Designing a minibinder against synaptotagmin-8

How does a small protein grip a surface where backbone groups, charged side chains and oily patches lie close together? Polar groups need partners to replace the water they lose, while oily groups need cover of the right shape. Our target, a C2 domain of human synaptotagmin-8, poses both problems.

The target sequence is QWGCLQLSLEFDFGSQEIRVGLRQAADLRPGGTVDPYARVSVSTQAGHRHETKVHRGTLCPVFDETCCFHIPQAELPGATLQVQLFNFKRFSGHEPLGELRLPLGTVDLQHVLEHWY

The starting binder, 82 residues long, is SPPRLLKNFKLRYKGERFAAALYERDDRIVIVVEDVSPELVADPEFMEGLIGFLRLMTRRSGLPAEVRLNVSDGEILDTPLN

This is the structural model for those sequences.
């Protein structure tokens, strides 16, 4: 379980792309450090994902990375943004640190586009 | 009673950025679109795209919705969304 993630969302309805800004995370694990990176994907575009650089030895990585996903406007109401955080492992499967699933589509979903989760 | 902020969208069209804020008030959705240039408001393709986007983003609420466009030159345009 990790503490929080700051991100931003912007939709370009001319080109039908969502721009995801991954700002930073904090409090990723009590009692030690990790080598975190993040993976970003959207439910409507299977197989397309963005992975950030690995940040060594920190519980508070500053990613400052932006990625874009094509989402036809009609699919936005049913779409989900997924952000997964992993601890990088050199010789083994990477350890999951946490996951955020953010529905993109309804007024009932959430109140913050640039906020800690 | 004051409106309750539900969601902010950062939006982009043809290189111009603007924002839409969705509020709930009295079982209605009120959408305020900020800083829209007069050139975009005059563009029927932009207006059609914006209205279509906002309609899709509010459809599942089941509530009536209206849009206020705050044009950067000071003009205010109000329209029902559904």
């Amino acid at each position: 379980q990790w503490g929080c993630l700051q991100l931003s969302l912007e939709f370009d309805f001319g080109s039908q792309e969502i721009r995801v800004g991954l700002r930073q995370a904090a409090d990723l694990r009590p009692g030690g450090t990790v080598d975190p990176y993040a993976r970003v994907s959207v439910s409507t575009q299977a197989g397309h994902r963005h992975e950030t650089k690995v940040h060594r030895g920190t519980l508070c990585p500053v990613f400052d990375e932006t990625c874009c996903f094509h989402i036809p406007q009609a699919e936005l109401p049913g779409a989900t943004l997924q952000v997964q955080l992993f601890n990088f492992k050199r010789f083994s499967g990477h350890e999951p640190l946490g996951e955020l699933r953010l529905p993109l589509g309804t007024v009932d979903l959430q109140h913050v586009l640039e906020h800690w989760y | 009673s004051p409106p309750r902020l539900l969601k902010n969208f950062k939006l982009r069209y043809k290189g111009e950025r603007f924002a839409a804020a969705l509020y709930e008030r009295d079982d209605r959705i009120v959408i305020v679109v900020e800083d829209v240039s007069p050139e975009l408001v005059a563009d029927p393709e932009f207006m059609e795209g914006l209205i279509g986007f906002l309609r899709l983003m509010t459809r599942r609420s089941g509530l009536p919705a209206e849009v206020r466009l705050n044009v950067s030159d000071g003009e205010i345009l109000d329209t029902p969304l559904n």

Every structure and binding outcome here is computed, not measured. At the outset, the binder's first strand pairs with the backbone of target F11 and F13, while its second helix lies against target F11, F13, Q73, L76 and G105. Each candidate is made from the best design so far, the template, and compared with it.

What does I to F at position 29 do to recognition of the target? Predicted recognition improves greatly, and this becomes the template. Neither side chain, on the binder's third strand, touches the target steadily, yet binder K10 gains a backbone hydrogen bond with target L109 and contact with Q110. The larger ring may act indirectly, by adjusting the binder's own packing.

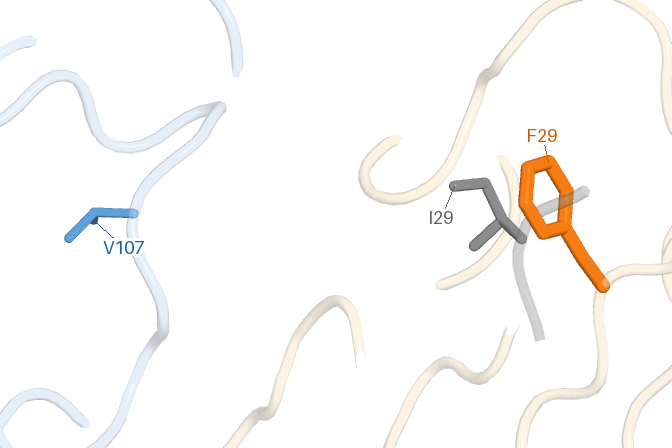
I to F at position 29 is shown near target V107, with the old side chain gray, the new one orange and the target blue. Only one of the repeated predictions is pictured each time, with dashes for its possible hydrogen bonds; the text goes by what most predictions agree on, which may be fewer bonds.

Would you expect F to E at position 53 to loosen the binder's hold? Yes, the modelled hold loosens sharply. On the second helix, F53 rests against target F11 and Q73, whereas the glutamate variant cannot be placed reliably. Burying a charge against an aromatic ring is probably too costly.

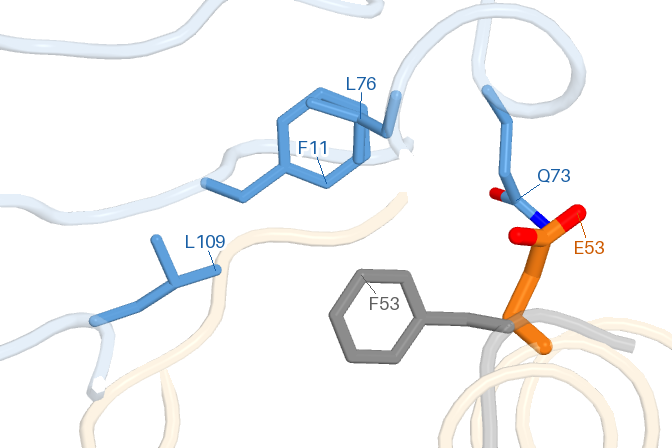
F to E at position 53 is overlaid on the earlier pose, beside target F11, Q73, L76 and L109.

Is R to F at position 12 an improvement over the template? No, it is predicted to be a long step backward, with no dependable binding arrangement. First-strand R12 forms a salt bridge with target E10 and backbone hydrogen bonds with F11 and F13. Phenylalanine cannot make that bridge, which may matter more than relieving repulsion from nearby target R19.

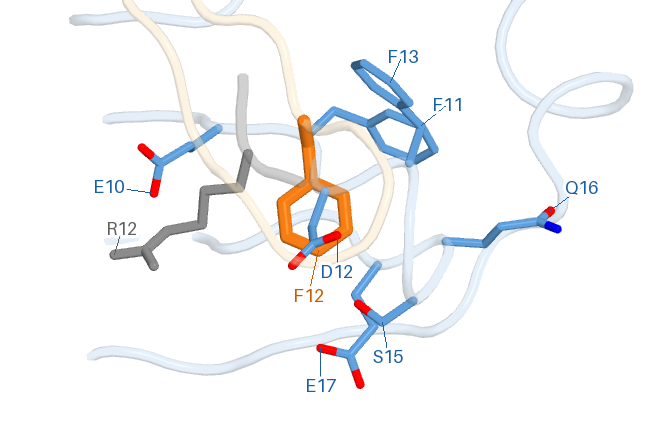
R to F at position 12 is overlaid on the earlier pose, near target E10, F11, D12 and F13.

Does E to Q at position 16 make binding tighter? No, computed binding is about as tight, so the template stays. Neither residue at this second-strand position keeps contact with the target, which probably explains why the charge matters little.

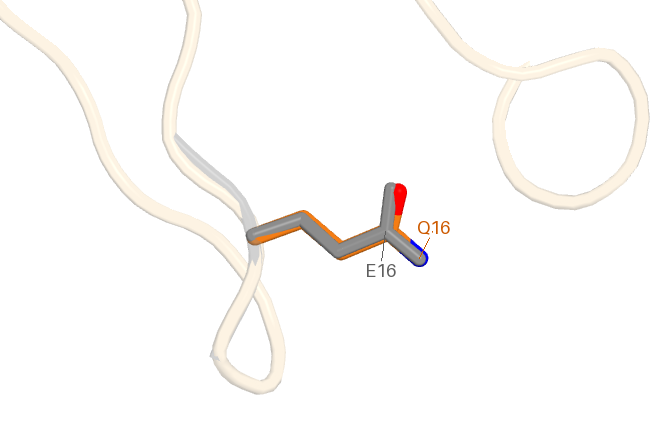
E to Q at position 16 is shown, with no target residue close enough to draw.

How is recognition affected by combining K to S at position 7, R to W at 12, R to N at 17 and F to W at 46? Predicted recognition suffers badly, and the binder's placement becomes uncertain. In the template, K7 hydrogen-bonds to the backbone of target G105, R12 and second-strand R17 pair with target E10, and F46 touches target F13. Removing both salt bridges could hurt, but no single change can be blamed.

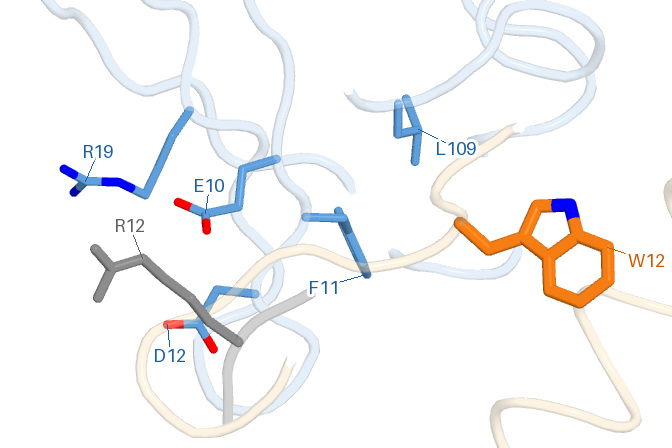
R to W at position 12 is overlaid on the earlier pose, near target E10, F11, D12 and R19.

Would K to T at position 7 loosen the hold? Yes, it loosens in the model. First-strand K7 reaches target G105 and T106, while threonine only grazes V107 and Q110. The binder shifts, and its N8 loses hydrogen bonds to target L109 and Q110. Threonine seems too short to secure this target loop.

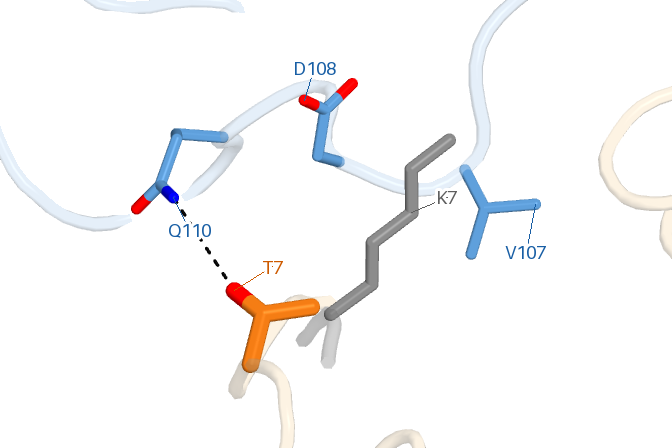
K to T at position 7 is shown near target V107, D108 and Q110, with the old binder overlaid on the new pose.

Is M to I at position 57 an improvement? No, it is predicted to be on par, and is not kept. On the second helix, methionine touches target L76, P77 and G105; isoleucine meets Q110 instead as the binder shifts. Binder K7 and N8 lose hydrogen bonds, but gains such as a salt bridge from K7 to target D108 may compensate.

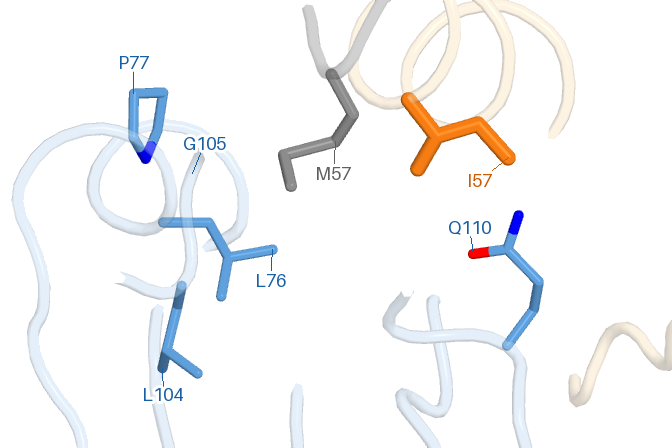
M to I at position 57 is shown with target L76, P77, G105 and Q110.

Does the candidate with N to Y at position 8 bind more tightly? No, less tightly, by prediction. Tyrosine preserves the first strand's backbone pairing with target L109 and still touches Q110, but the hydrogen bonds to D108 and Q110 disappear. A small amide apparently suits this polar spot better than a bulky ring.

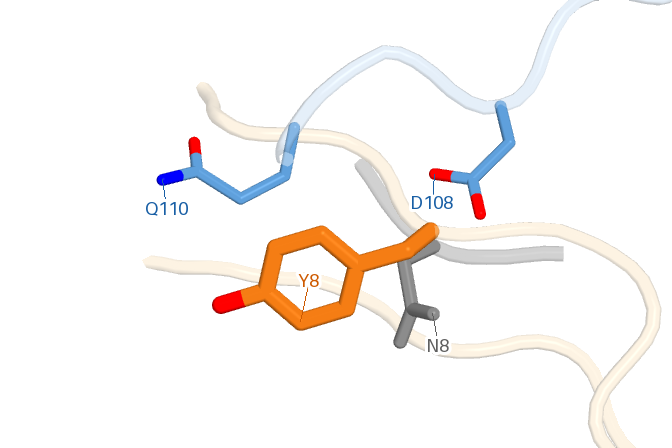
N to Y at position 8 is shown with target D108 and Q110.

What happens to recognition with L to A at position 6, K to Y at 7, R to L at 12 and L to N at 56? Computed recognition suffers greatly, and no trustworthy complex emerges. Binder L6 only brushes target D108, but K7 bonds to target G105, R12 pairs with target E10, and L56 covers target Q73 and P77. Losing charge and oily surface together may be responsible, though their shares cannot be separated.

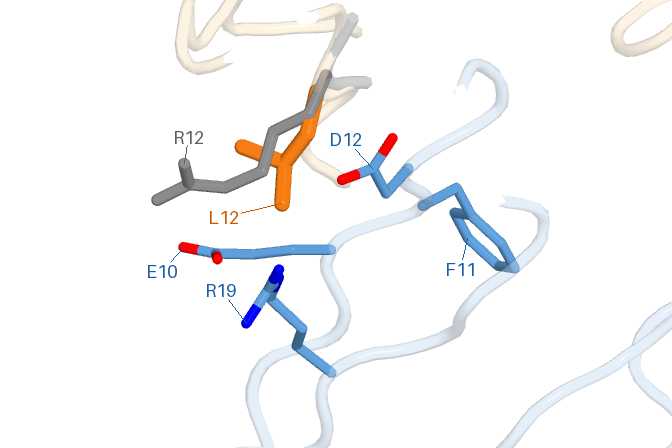
R to L at position 12 is shown with target E10, F11, D12 and R19.

Would you expect L to Y at position 56 to loosen the hold? No, the predicted hold is essentially unchanged, and the template stays. This second-helix position keeps target P77 and exchanges Q73 for L76. As the binder shifts, its K7 and N8 lose hydrogen bonds while K7 gains a salt bridge with target D108, apparently an even trade.

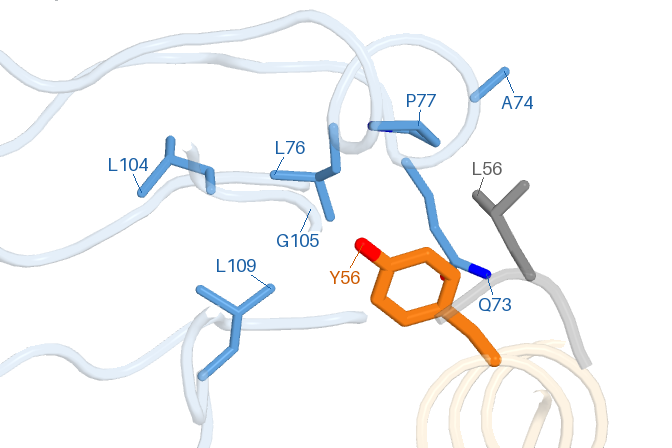
L to Y at position 56 is shown with target Q73, A74, L76 and P77.

Is F to Y at position 46 an improvement? No, the model makes it a large step backward, with no reliable placement. Second-helix F46 lies against target F13. Tyrosine adds only a hydroxyl, suggesting little tolerance here for extra polarity or length.

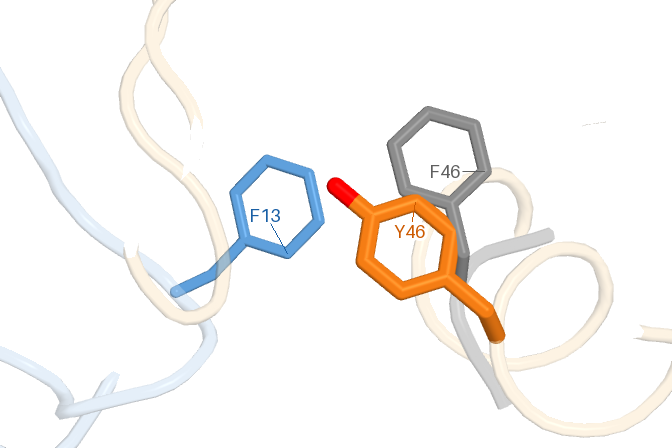
F to Y at position 46 is overlaid on the earlier pose, beside target F13.

Does L to D at position 50 give tighter binding? No, predicted binding is far weaker, and its geometry is uncertain. Binder L50, one helical turn from F46, also touches target F13. Aspartate probably fails because it offers that oily ring a short, charged side chain that prefers water.

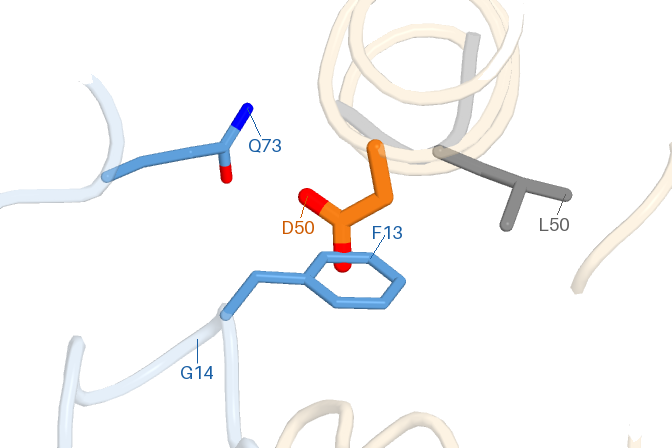
L to D at position 50 is overlaid on the earlier pose, near target F13, G14 and Q73.

How does F to M at position 46 affect recognition? Modelled recognition suffers severely, with no convincing complex. Methionine is oily but flexible, and lacks the flat ring that meets target F13. Taken with the tyrosine result, this suggests that both shape and nonpolar character matter.

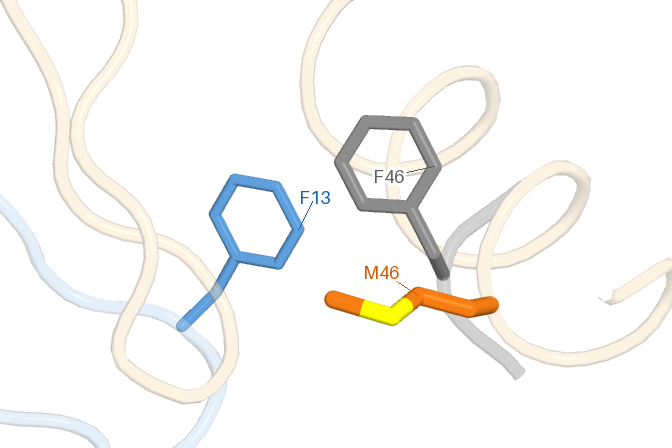
F to M at position 46 is overlaid on the earlier pose, beside target F13.

Would L to I at position 56 loosen the hold? No, it tightens the predicted hold, and this becomes the template. Isoleucine retains target Q73 and P77 and adds A74. Branching nearer the backbone may fit this target helix better than either leucine or tyrosine does.

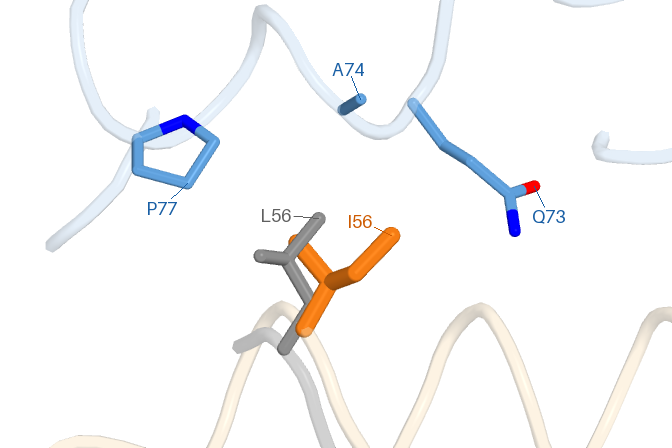
L to I at position 56 is shown with target Q73, A74 and P77.

Is F to Y at position 53 an improvement? No, it is a predicted step backward. The ring keeps target F11 and L76 but trades Q73 and L109 for F13 and a hydrogen bond to Q110. Binder K7 and N8 lose their bonds to the backbone of target G105 and L109. Despite new contacts, accommodating the hydroxyl seems to cost more than it returns.

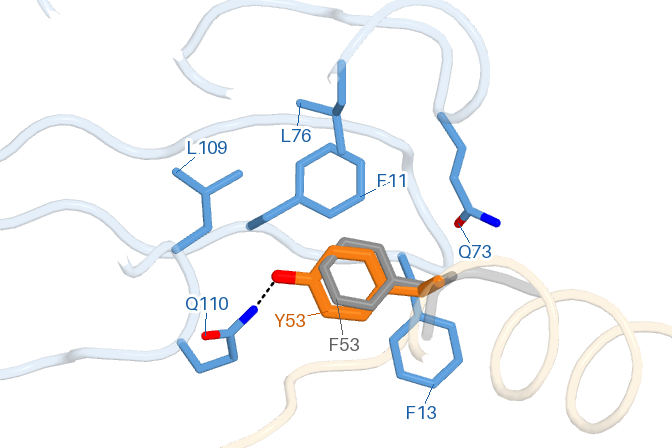
F to Y at position 53 is shown with target F11, F13, L76 and Q110.

Is binding tighter with K to R at position 7, K to R at 10, E to D at 39 and N to H at 70? Yes, it is predicted to be tighter, and all four enter the template. Where K7 bonded to the backbone of target G105, R7 bonds to that of L104, G105, T106 and V107. Binder R10 keeps its strand pairing and adds a hydrogen bond to target H111. Positions 39, on the first helix, and 70, on the fourth strand, make no lasting target contact before or after. Arginine's broad, hydrogen-donating tip is a plausible cause, but no change is tested alone.

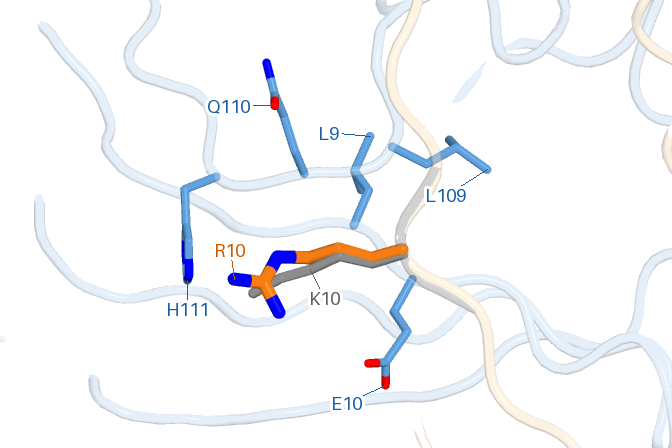
K to R at position 10 is shown with target E10, L109, Q110 and H111.

What becomes of recognition with R to D at position 7, R to K at 12, L to Q at 50 and M to L at 57? Predicted recognition falls steeply, leaving no credible binding arrangement. Aspartate cannot donate R7's hydrogen bonds to the target loop, and glutamine brings polarity beside target F13. Either could hurt, as could the milder changes at 12, facing target E10, and 57, facing target L76 and G105.

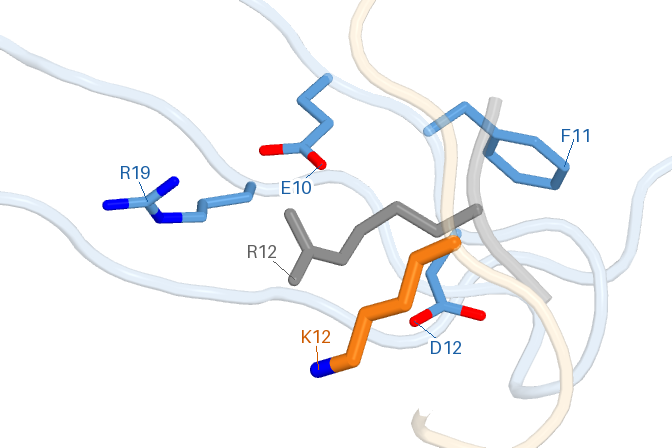
R to K at position 12 is shown with target E10, F11, D12 and R19.

Would you expect a looser hold from R to K at position 7, N to E at 8, R to Y at 17 and F to Y at 53? Yes, the computed hold loosens, and the binder shifts. Position 7 trades its bonds to the loop backbone for a salt bridge with target D108, while position 8 lets go of target D108, L109 and Q110. Binder Y17 offers target E10 a hydrogen bond in place of a salt bridge, and Y53 exchanges target Q73 for L76 and Q110. Poorer strand anchoring may explain the combined result.

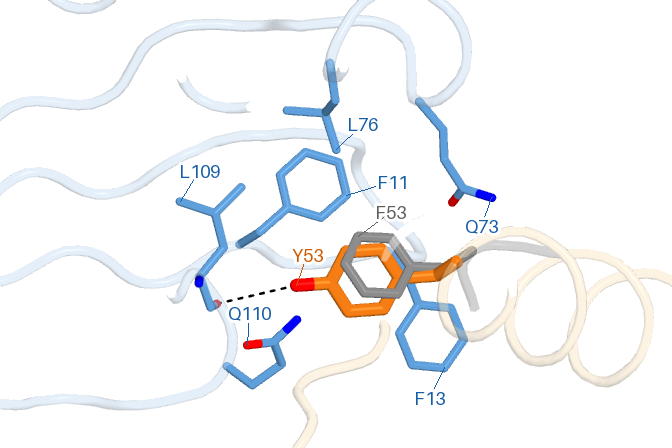
F to Y at position 53 is shown in this combination with target F11, F13, L76 and Q110.

The best design therefore carries R7, R10, F29, D39, I56 and H70. Its interface is confidently modelled, and it is predicted to bind far better than the starting binder.

Its sequence is SPPRLLRNFRLRYKGERFAAALYERDDRFVIVVEDVSPDLVADPEFMEGLIGFLRIMTRRSGLPAEVRLHVSDGEILDTPLN

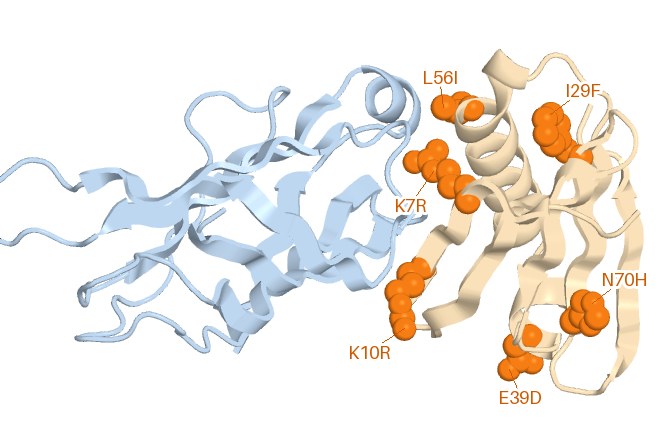
The whole final complex shows the target in pale blue and the binder in pale orange, with side chains that differ from the start as orange spheres.

What, then, does this target want? The predictions favor a binder strand whose positions 8, 10 and 12 pair with the backbone of target L109, F11 and F13. They favor a small amide at 8 and arginines at 12 and 17 facing target E10. Arginines at 7 and 10, favored as part of a group, donate hydrogen bonds to the target's L104 to V107 loop and H111.

On the binder's helix, the predictions favor oily side chains of particular shapes: F46, L50 and F53 around target F13, and I56 against target Q73, A74 and P77. Position 57 accepts methionine or isoleucine, and phenylalanine at 29 helps without steady target contact. They argue against acids at 50 or 53, tyrosine at 8, 46 or 53, methionine at 46, threonine at 7, and an oily ring in place of R12.